Swapping residues in a nanobody against RNA polymerase subunit omega

The starting design is a nanobody modelled against the helices and neighbouring loops of DNA-directed RNA polymerase subunit omega.

Target: MLEPSIDLLQTKINSKYTLVTLSAKRARQISETKKVLVDNPKSHKYVGMALEEVYAEKLYLEEELSI

Starting design: QVQLVESGGGSVQAGGSLRLSCAASGYTDGIVLTAWFRQAPGKGDERVAVIESVLGNPNYADSVKGRFTISQDNAKNTVYLQMNSLKPEDTALYYCASLVLYLDGRLRWNWGQGTQVTVSS

In silico complex, binder last:
């Protein structure tokens, strides 16, 4: 089973289009679970909370934790 | 869990067309994007095309621009790769992968097994 290079994957995650899609998916998750991964979020909207999670690095590729 | 199954591979003469399918099942609501990759003999992996699940914004490798089109049908949880004007150098194992966001904030790649495409001159 082949795996793509980590550099190619991280480049796509950093694109503005991937950020929009990621934030939308996460906002839907927050609306359903009511659980936010940052303490005391400043935003009152789910998409804003999702962006706070991105900037606080609470949404992450699993292999980044292996270091 | 997300499972990906590719189909649509086969043999075709140069100049021909094939359409590959990547069908997703399981936790498909978490899919952020899906990409097609290919592995040709004697070469490393090449990212061929990418599509984001919400906006549907495609991106292509220079080697396939104008010949390949990525698309999605979210009602069927399926991503397609339409391959036109095929060349012998397009011969490869084609596989899809989806980046999935889990509820605990993990992003993880999920891989298919691949489908062989062979283009004869």

The nanobody's CDR1 and CDR2 loops meet the target's helical stretch from Tyr17 to Gln29. CDR3 also reaches this helix and pairs its backbone with target Tyr60 and Glu62, while the framework rests near the target's N-terminus. Numbering runs sequentially along each chain, with no antibody scheme. All structures and binding effects here are computed estimates, untested by experiment.

1. Binder Glu52 forms a salt bridge with target Lys12, hydrogen-bonds to Thr18 and lies against Tyr17 and Thr21. Does E52Y enhance binding? No, predicted binding is about the same, and the parent sequence stays. The tyrosine rests on target Tyr17 and Thr18, while binder Asn57 loses touch with Tyr17. Ring packing may offset the lost polar bonds.

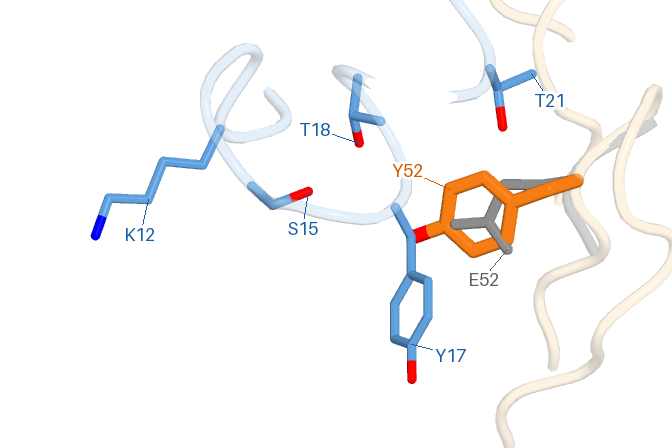
E52Y is shown near target Lys12, Tyr17, Thr18 and Thr21, with the old side chain gray, the new one orange and target residues blue. Here and below, any dashes link polar atoms that lie close in one sampled model; a bond that most other predictions lack is treated as absent in the text.

2. Binder Leu101 nestles among target Leu22, Lys25, Arg26 and Gln29, its backbone bonding to Gln29. Does the L101H mutant retain less affinity than the parent sequence? Yes, far less by prediction, and it is dropped. No reliable bound arrangement emerges. A polar ring probably suits this patch of side-chain carbons poorly.

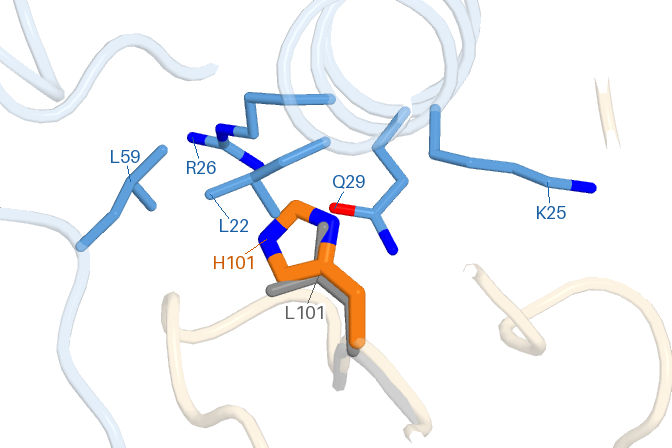
L101H is shown among target Leu22, Lys25, Arg26, Gln29 and Leu59.

3. Binder Gly105, in CDR3, shares a backbone hydrogen bond with target Tyr60. Does G105H sacrifice binding strength? Yes, the predicted loss is large, so glycine stays. The mutant's placement is uncertain. Backbone pairing here may depend on glycine's small size or flexibility.

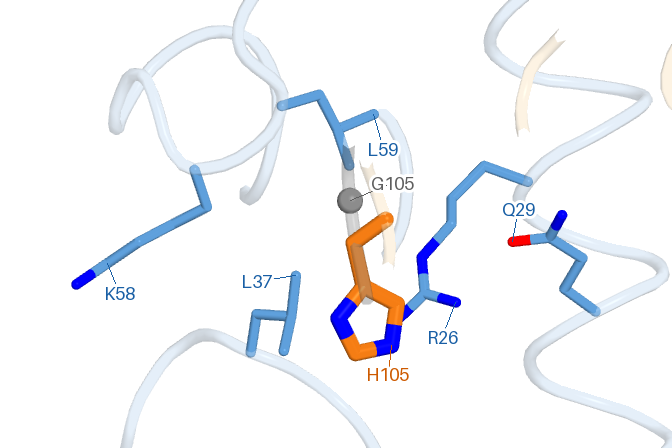
G105H is shown near target Arg26, Leu37, Lys58 and Leu59.

4. Binder Ser53, in CDR2, only grazes target Thr21 and Lys25. Does S53E enhance binding? No, modelled binding is essentially unaltered, and the swap is set aside. Glutamate gains a salt bridge to target Lys25, but binder Gln39 leaves target Leu2 and binder Leu103 loses its backbone bond to target Arg26. These changes may cancel.

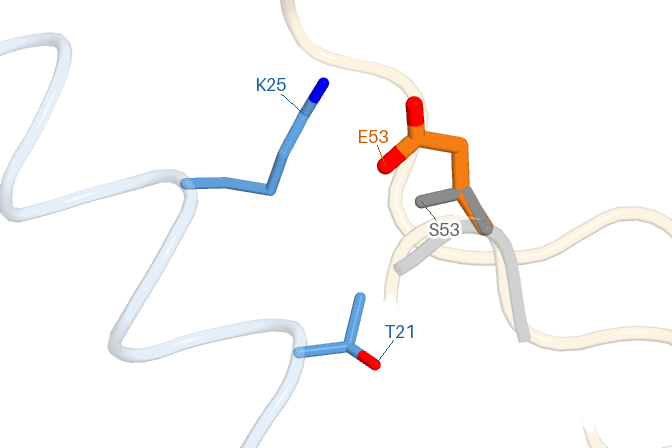
S53E is shown beside target Thr21 and Lys25.

5. Does S53A, at that same lightly engaged serine, leave less affinity? No, predicted affinity is similar, and serine stays. Alanine brushes the same residues, and binder Trp111 gains a hydrogen bond to target Glu3. The serine hydroxyl appears dispensable.

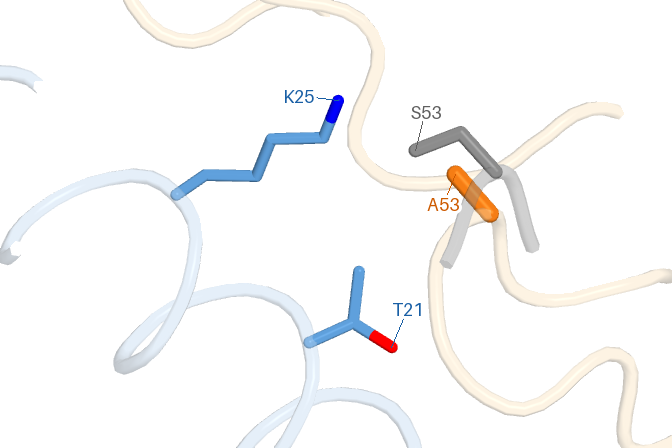
S53A is shown beside target Thr21 and Lys25.

6. In CDR3, Tyr102 skims target Gln29 and Arg108 forms a salt bridge with target Glu62. Do Y102L and R108N together sacrifice strength? Yes, computed binding weakens, and neither is kept. The mutant cannot be placed with confidence. Losing the charge pair could contribute, but neither swap is tested alone.

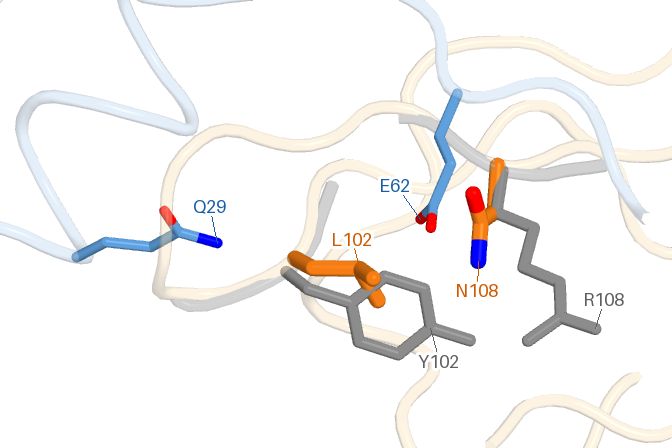
Y102L and R108N are shown with target Gln29 and Glu62.

7. Does R108K, which keeps a positive charge where the binder pairs with target Glu62, enhance binding? No, predicted binding hardly moves, and arginine stays. Lysine makes only glancing contact with target Leu61, Glu62 and Glu64, suggesting that this salt bridge is not essential.

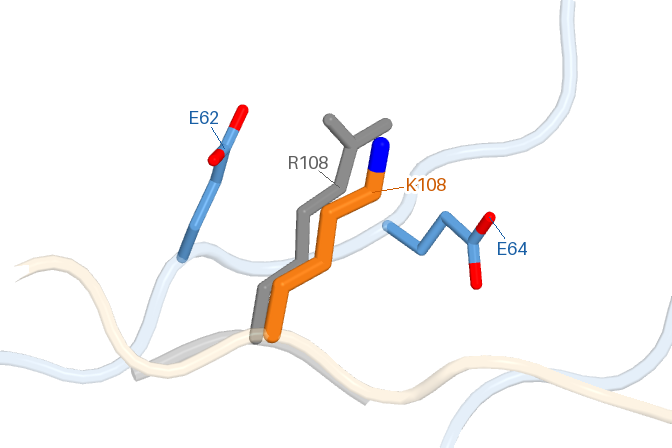
R108K is shown near target Glu62 and Glu64.

8. Binder Ile31, in CDR1, just reaches target Lys25. Does the I31T mutant retain less affinity? No, it is expected to retain about the same, and the parent sequence stands. Threonine is equally peripheral, which probably explains the tolerance.

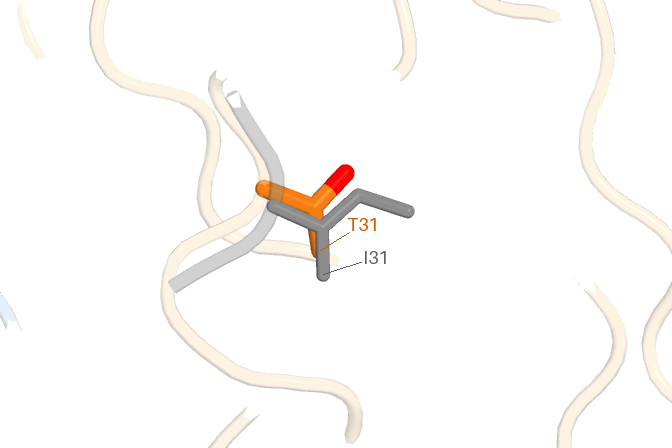
I31T is shown with no target residue close enough to draw.

9. Binder Leu55 touches target Val20. Binder Leu107 lies against target Leu22, Tyr60 and Leu61, with backbone bonds to Tyr60 and Glu62. Do L55F and L107I sacrifice strength? No, predicted strength improves, and both enter the parent sequence. Phe55 adds contact with target Ala24, and Ile107 with target Leu59. Binder Ile31 and Glu52 gain hydrogen bonds to target Lys25 and Thr21, respectively, while binder Asn57 loses its packing and Leu103 its backbone bond. A better nonpolar fit is plausible, though neither swap can take the credit alone.

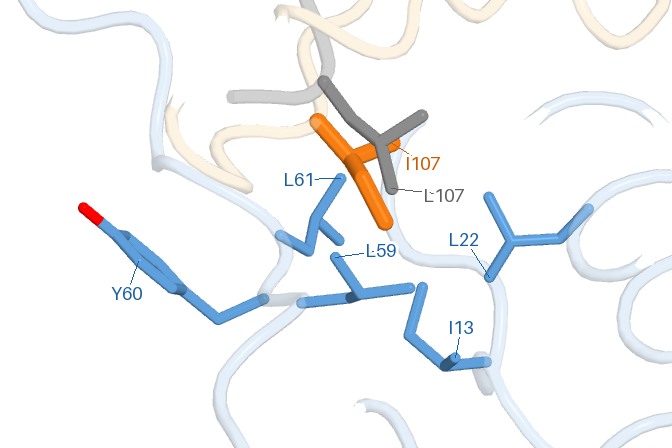
L107I is shown among target Leu22, Leu59, Tyr60 and Leu61.

10. Binder Ile107 now contacts target Leu22 and Leu59 through Leu61. Does I107W enhance binding? No, it sharply reduces modelled binding and is discarded. Tryptophan keeps the backbone bonds but loses target Leu59, while binder Tyr27 loses its bond to target Gln29 and binder Phe55 leaves target Val20. The bulky ring may disturb the seating of the other loops.

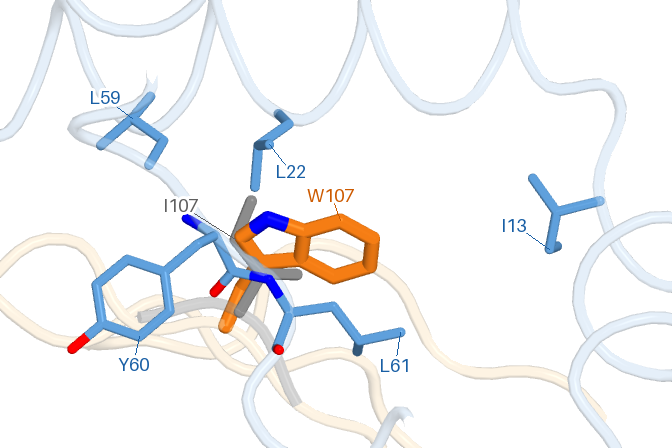
I107W is shown among target Leu22, Leu59, Tyr60 and Leu61.

11. Binder Glu52 now lies against target Tyr17 and Thr21, hydrogen-bonding to the latter. Does the E52D mutant retain less affinity? No, it is predicted to hold more and becomes the parent sequence. Aspartate keeps only the packing against Thr21. A shorter acid may fit more easily, but the contacts do not explain the gain.

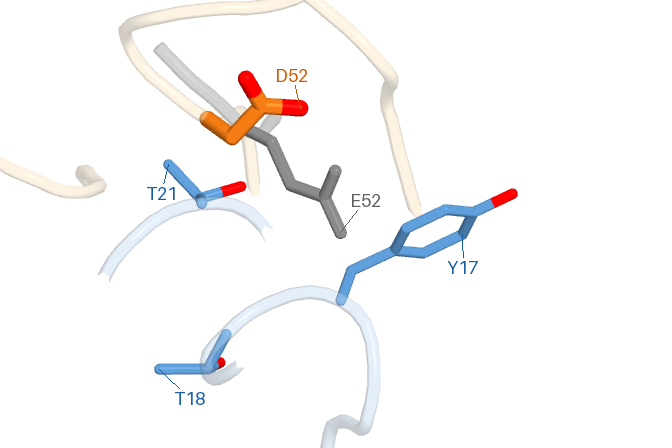
E52D is shown near target Tyr17, Thr18 and Thr21.

12. Binder Ser53 still sits at the fringe of target Thr21 and Lys25. Does S53G sacrifice strength? No, computed strength is preserved, though the swap is not adopted. Glycine has no lasting target contact, and binder Trp111 picks up target Glu3. As with glutamate and alanine, identity here seems to matter little.

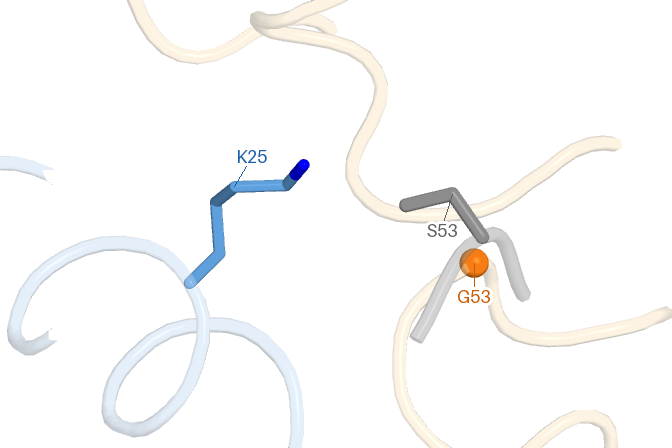
S53G is shown beside target Lys25.

13. Binder Leu99, in CDR3, leans on target Ile13. Does L99K enhance binding? No, it reduces predicted binding, so leucine stays. Lysine gives up Ile13 and scarcely reaches target Thr18, probably trading a nonpolar contact for a charge without a partner.

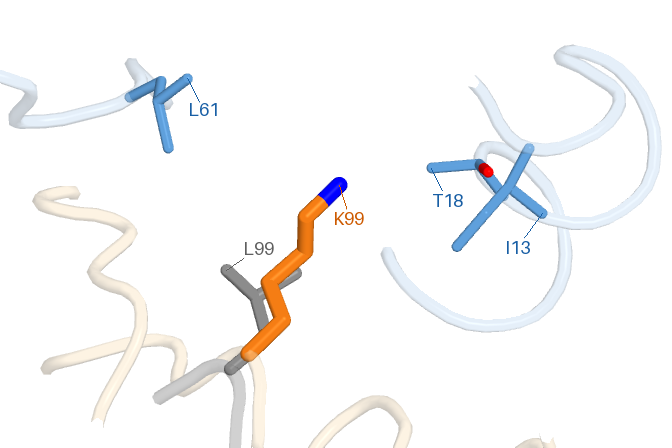
L99K is shown near target Ile13, Thr18 and Leu61.

14. Binder Tyr27, in CDR1, hydrogen-bonds to target Gln29. Does the Y27F mutant retain less affinity? No, expected affinity is much the same, and tyrosine stays. Without the hydroxyl, the ring merely brushes Gln29, so that bond seems to contribute little.

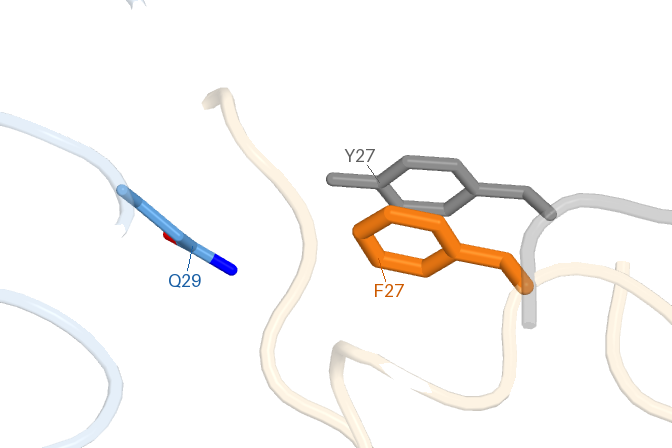
Y27F is shown beside target Gln29.

15. Binder Tyr27 bonds to target Gln29, while binder Trp109 now only grazes target Lys12, Leu61 and Glu64. Do Y27T and W109L sacrifice strength? Yes, predicted strength falls, and both are dropped. Thr27 has no persistent contact, while Leu109 meets target Leu9. Losing aromatic surface may hurt, but which position is responsible remains unclear.

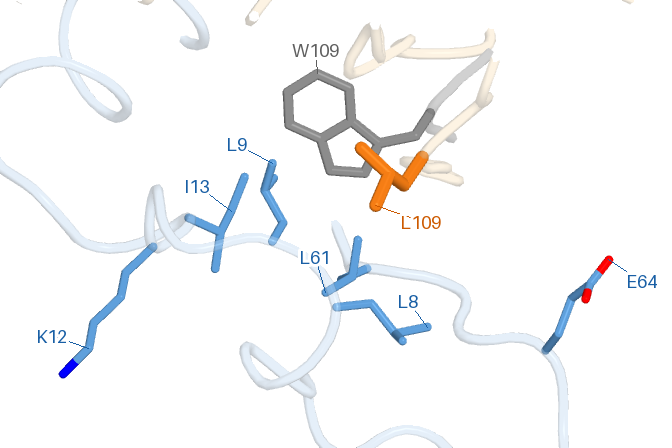
W109L is shown near target Leu9, Lys12, Leu61 and Glu64.

16. Binder Ile107 sits against target Leu22 and Leu59 through Leu61, with backbone bonds to Tyr60 and Glu62. Does I107S enhance binding? Yes, modelled binding improves, and serine joins the parent sequence. It keeps the backbone bonds and the Leu61 contact, and adds a hydrogen bond to the backbone of target Tyr60. The nanobody shifts: its Leu33 meets target Tyr17, and its Arg47 touches and bonds to target Ile67. Binder Tyr27 loses its bond to target Gln29, and binder Val54 leaves target Thr21. The added bond and new seating may outweigh the lost packing.

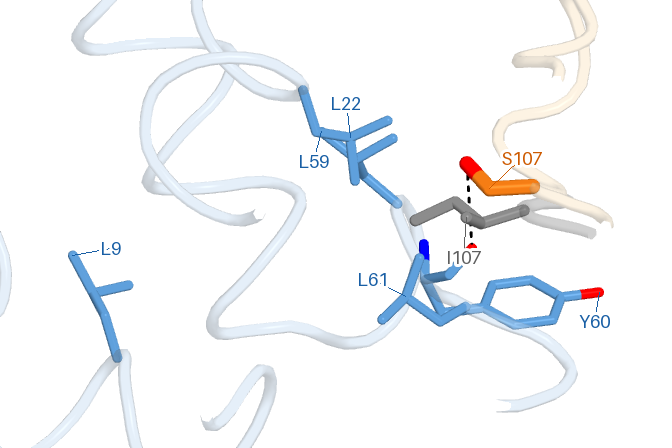
I107S is shown among target Leu22, Leu59, Tyr60 and Leu61.

17. Binder Tyr27 now just skims target Gln29, and binder Asn57 bonds through its backbone to target Tyr17. Does the mutant with Y27Q and N57D retain less affinity? No, predicted affinity is about equal, and neither swap is kept. Gln27 has no stable contact, while Asp57 preserves the bond, which needs no particular side chain. Binder Val54 gains target Thr21 and Ala24, perhaps offsetting binder Phe55 leaving Thr21 and binder Leu101 losing its bond to Gln29.

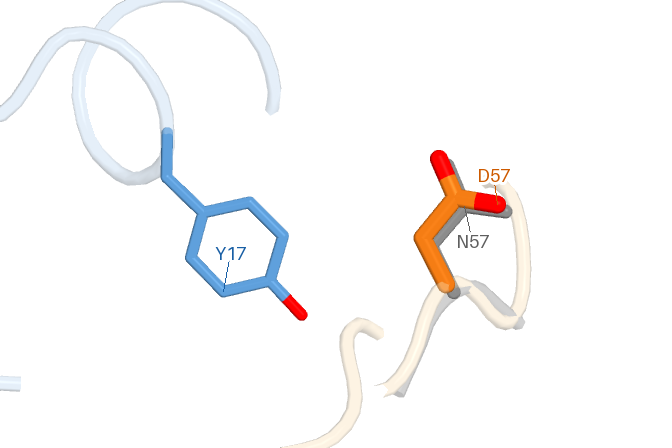
N57D is shown beside target Tyr17.

The best design carries E52D, L55F and L107S, the last reached by way of isoleucine. It is predicted to bind far better than the start, with a confidently modelled interface.

Final design: QVQLVESGGGSVQAGGSLRLSCAASGYTDGIVLTAWFRQAPGKGDERVAVIDSVFGNPNYADSVKGRFTISQDNAKNTVYLQMNSLKPEDTALYYCASLVLYLDGRSRWNWGQGTQVTVSS

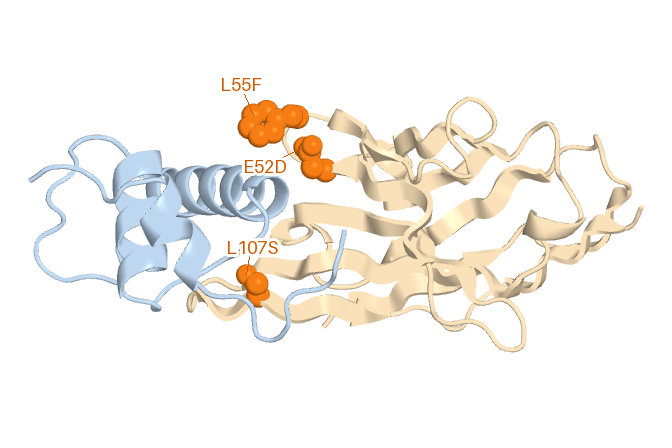
The final complex is shown with the target pale blue, the binder pale orange and side chains that differ from the start as orange spheres.

What does this target want from a binder? The predictions favor a CDR3 that holds both the helix and the loop around target Tyr60. Binder Leu101 supplies nonpolar packing against the helix, Leu99 meets target Leu61, and binder Gly105 and Ser107 pair with the loop's backbone. Binder Arg106 and Arg108 face target Glu62 with positive charge, although lysine is tolerated at 108. In the final arrangement, binder Phe37, Arg47, Trp109 and Trp111 cover the target's tail at Leu65 and Ile67.

Along the helix, the predictions favor a short acid at binder position 52 and accommodate phenylalanine at 55, whose benefit is never isolated. Binder positions 31 and 53 and the hydroxyl of Tyr27 appear forgiving. The models argue against histidine at 101 or 105, lysine at 99 and tryptophan at 107, as well as the pairs Y102L with R108N and Y27T with W109L.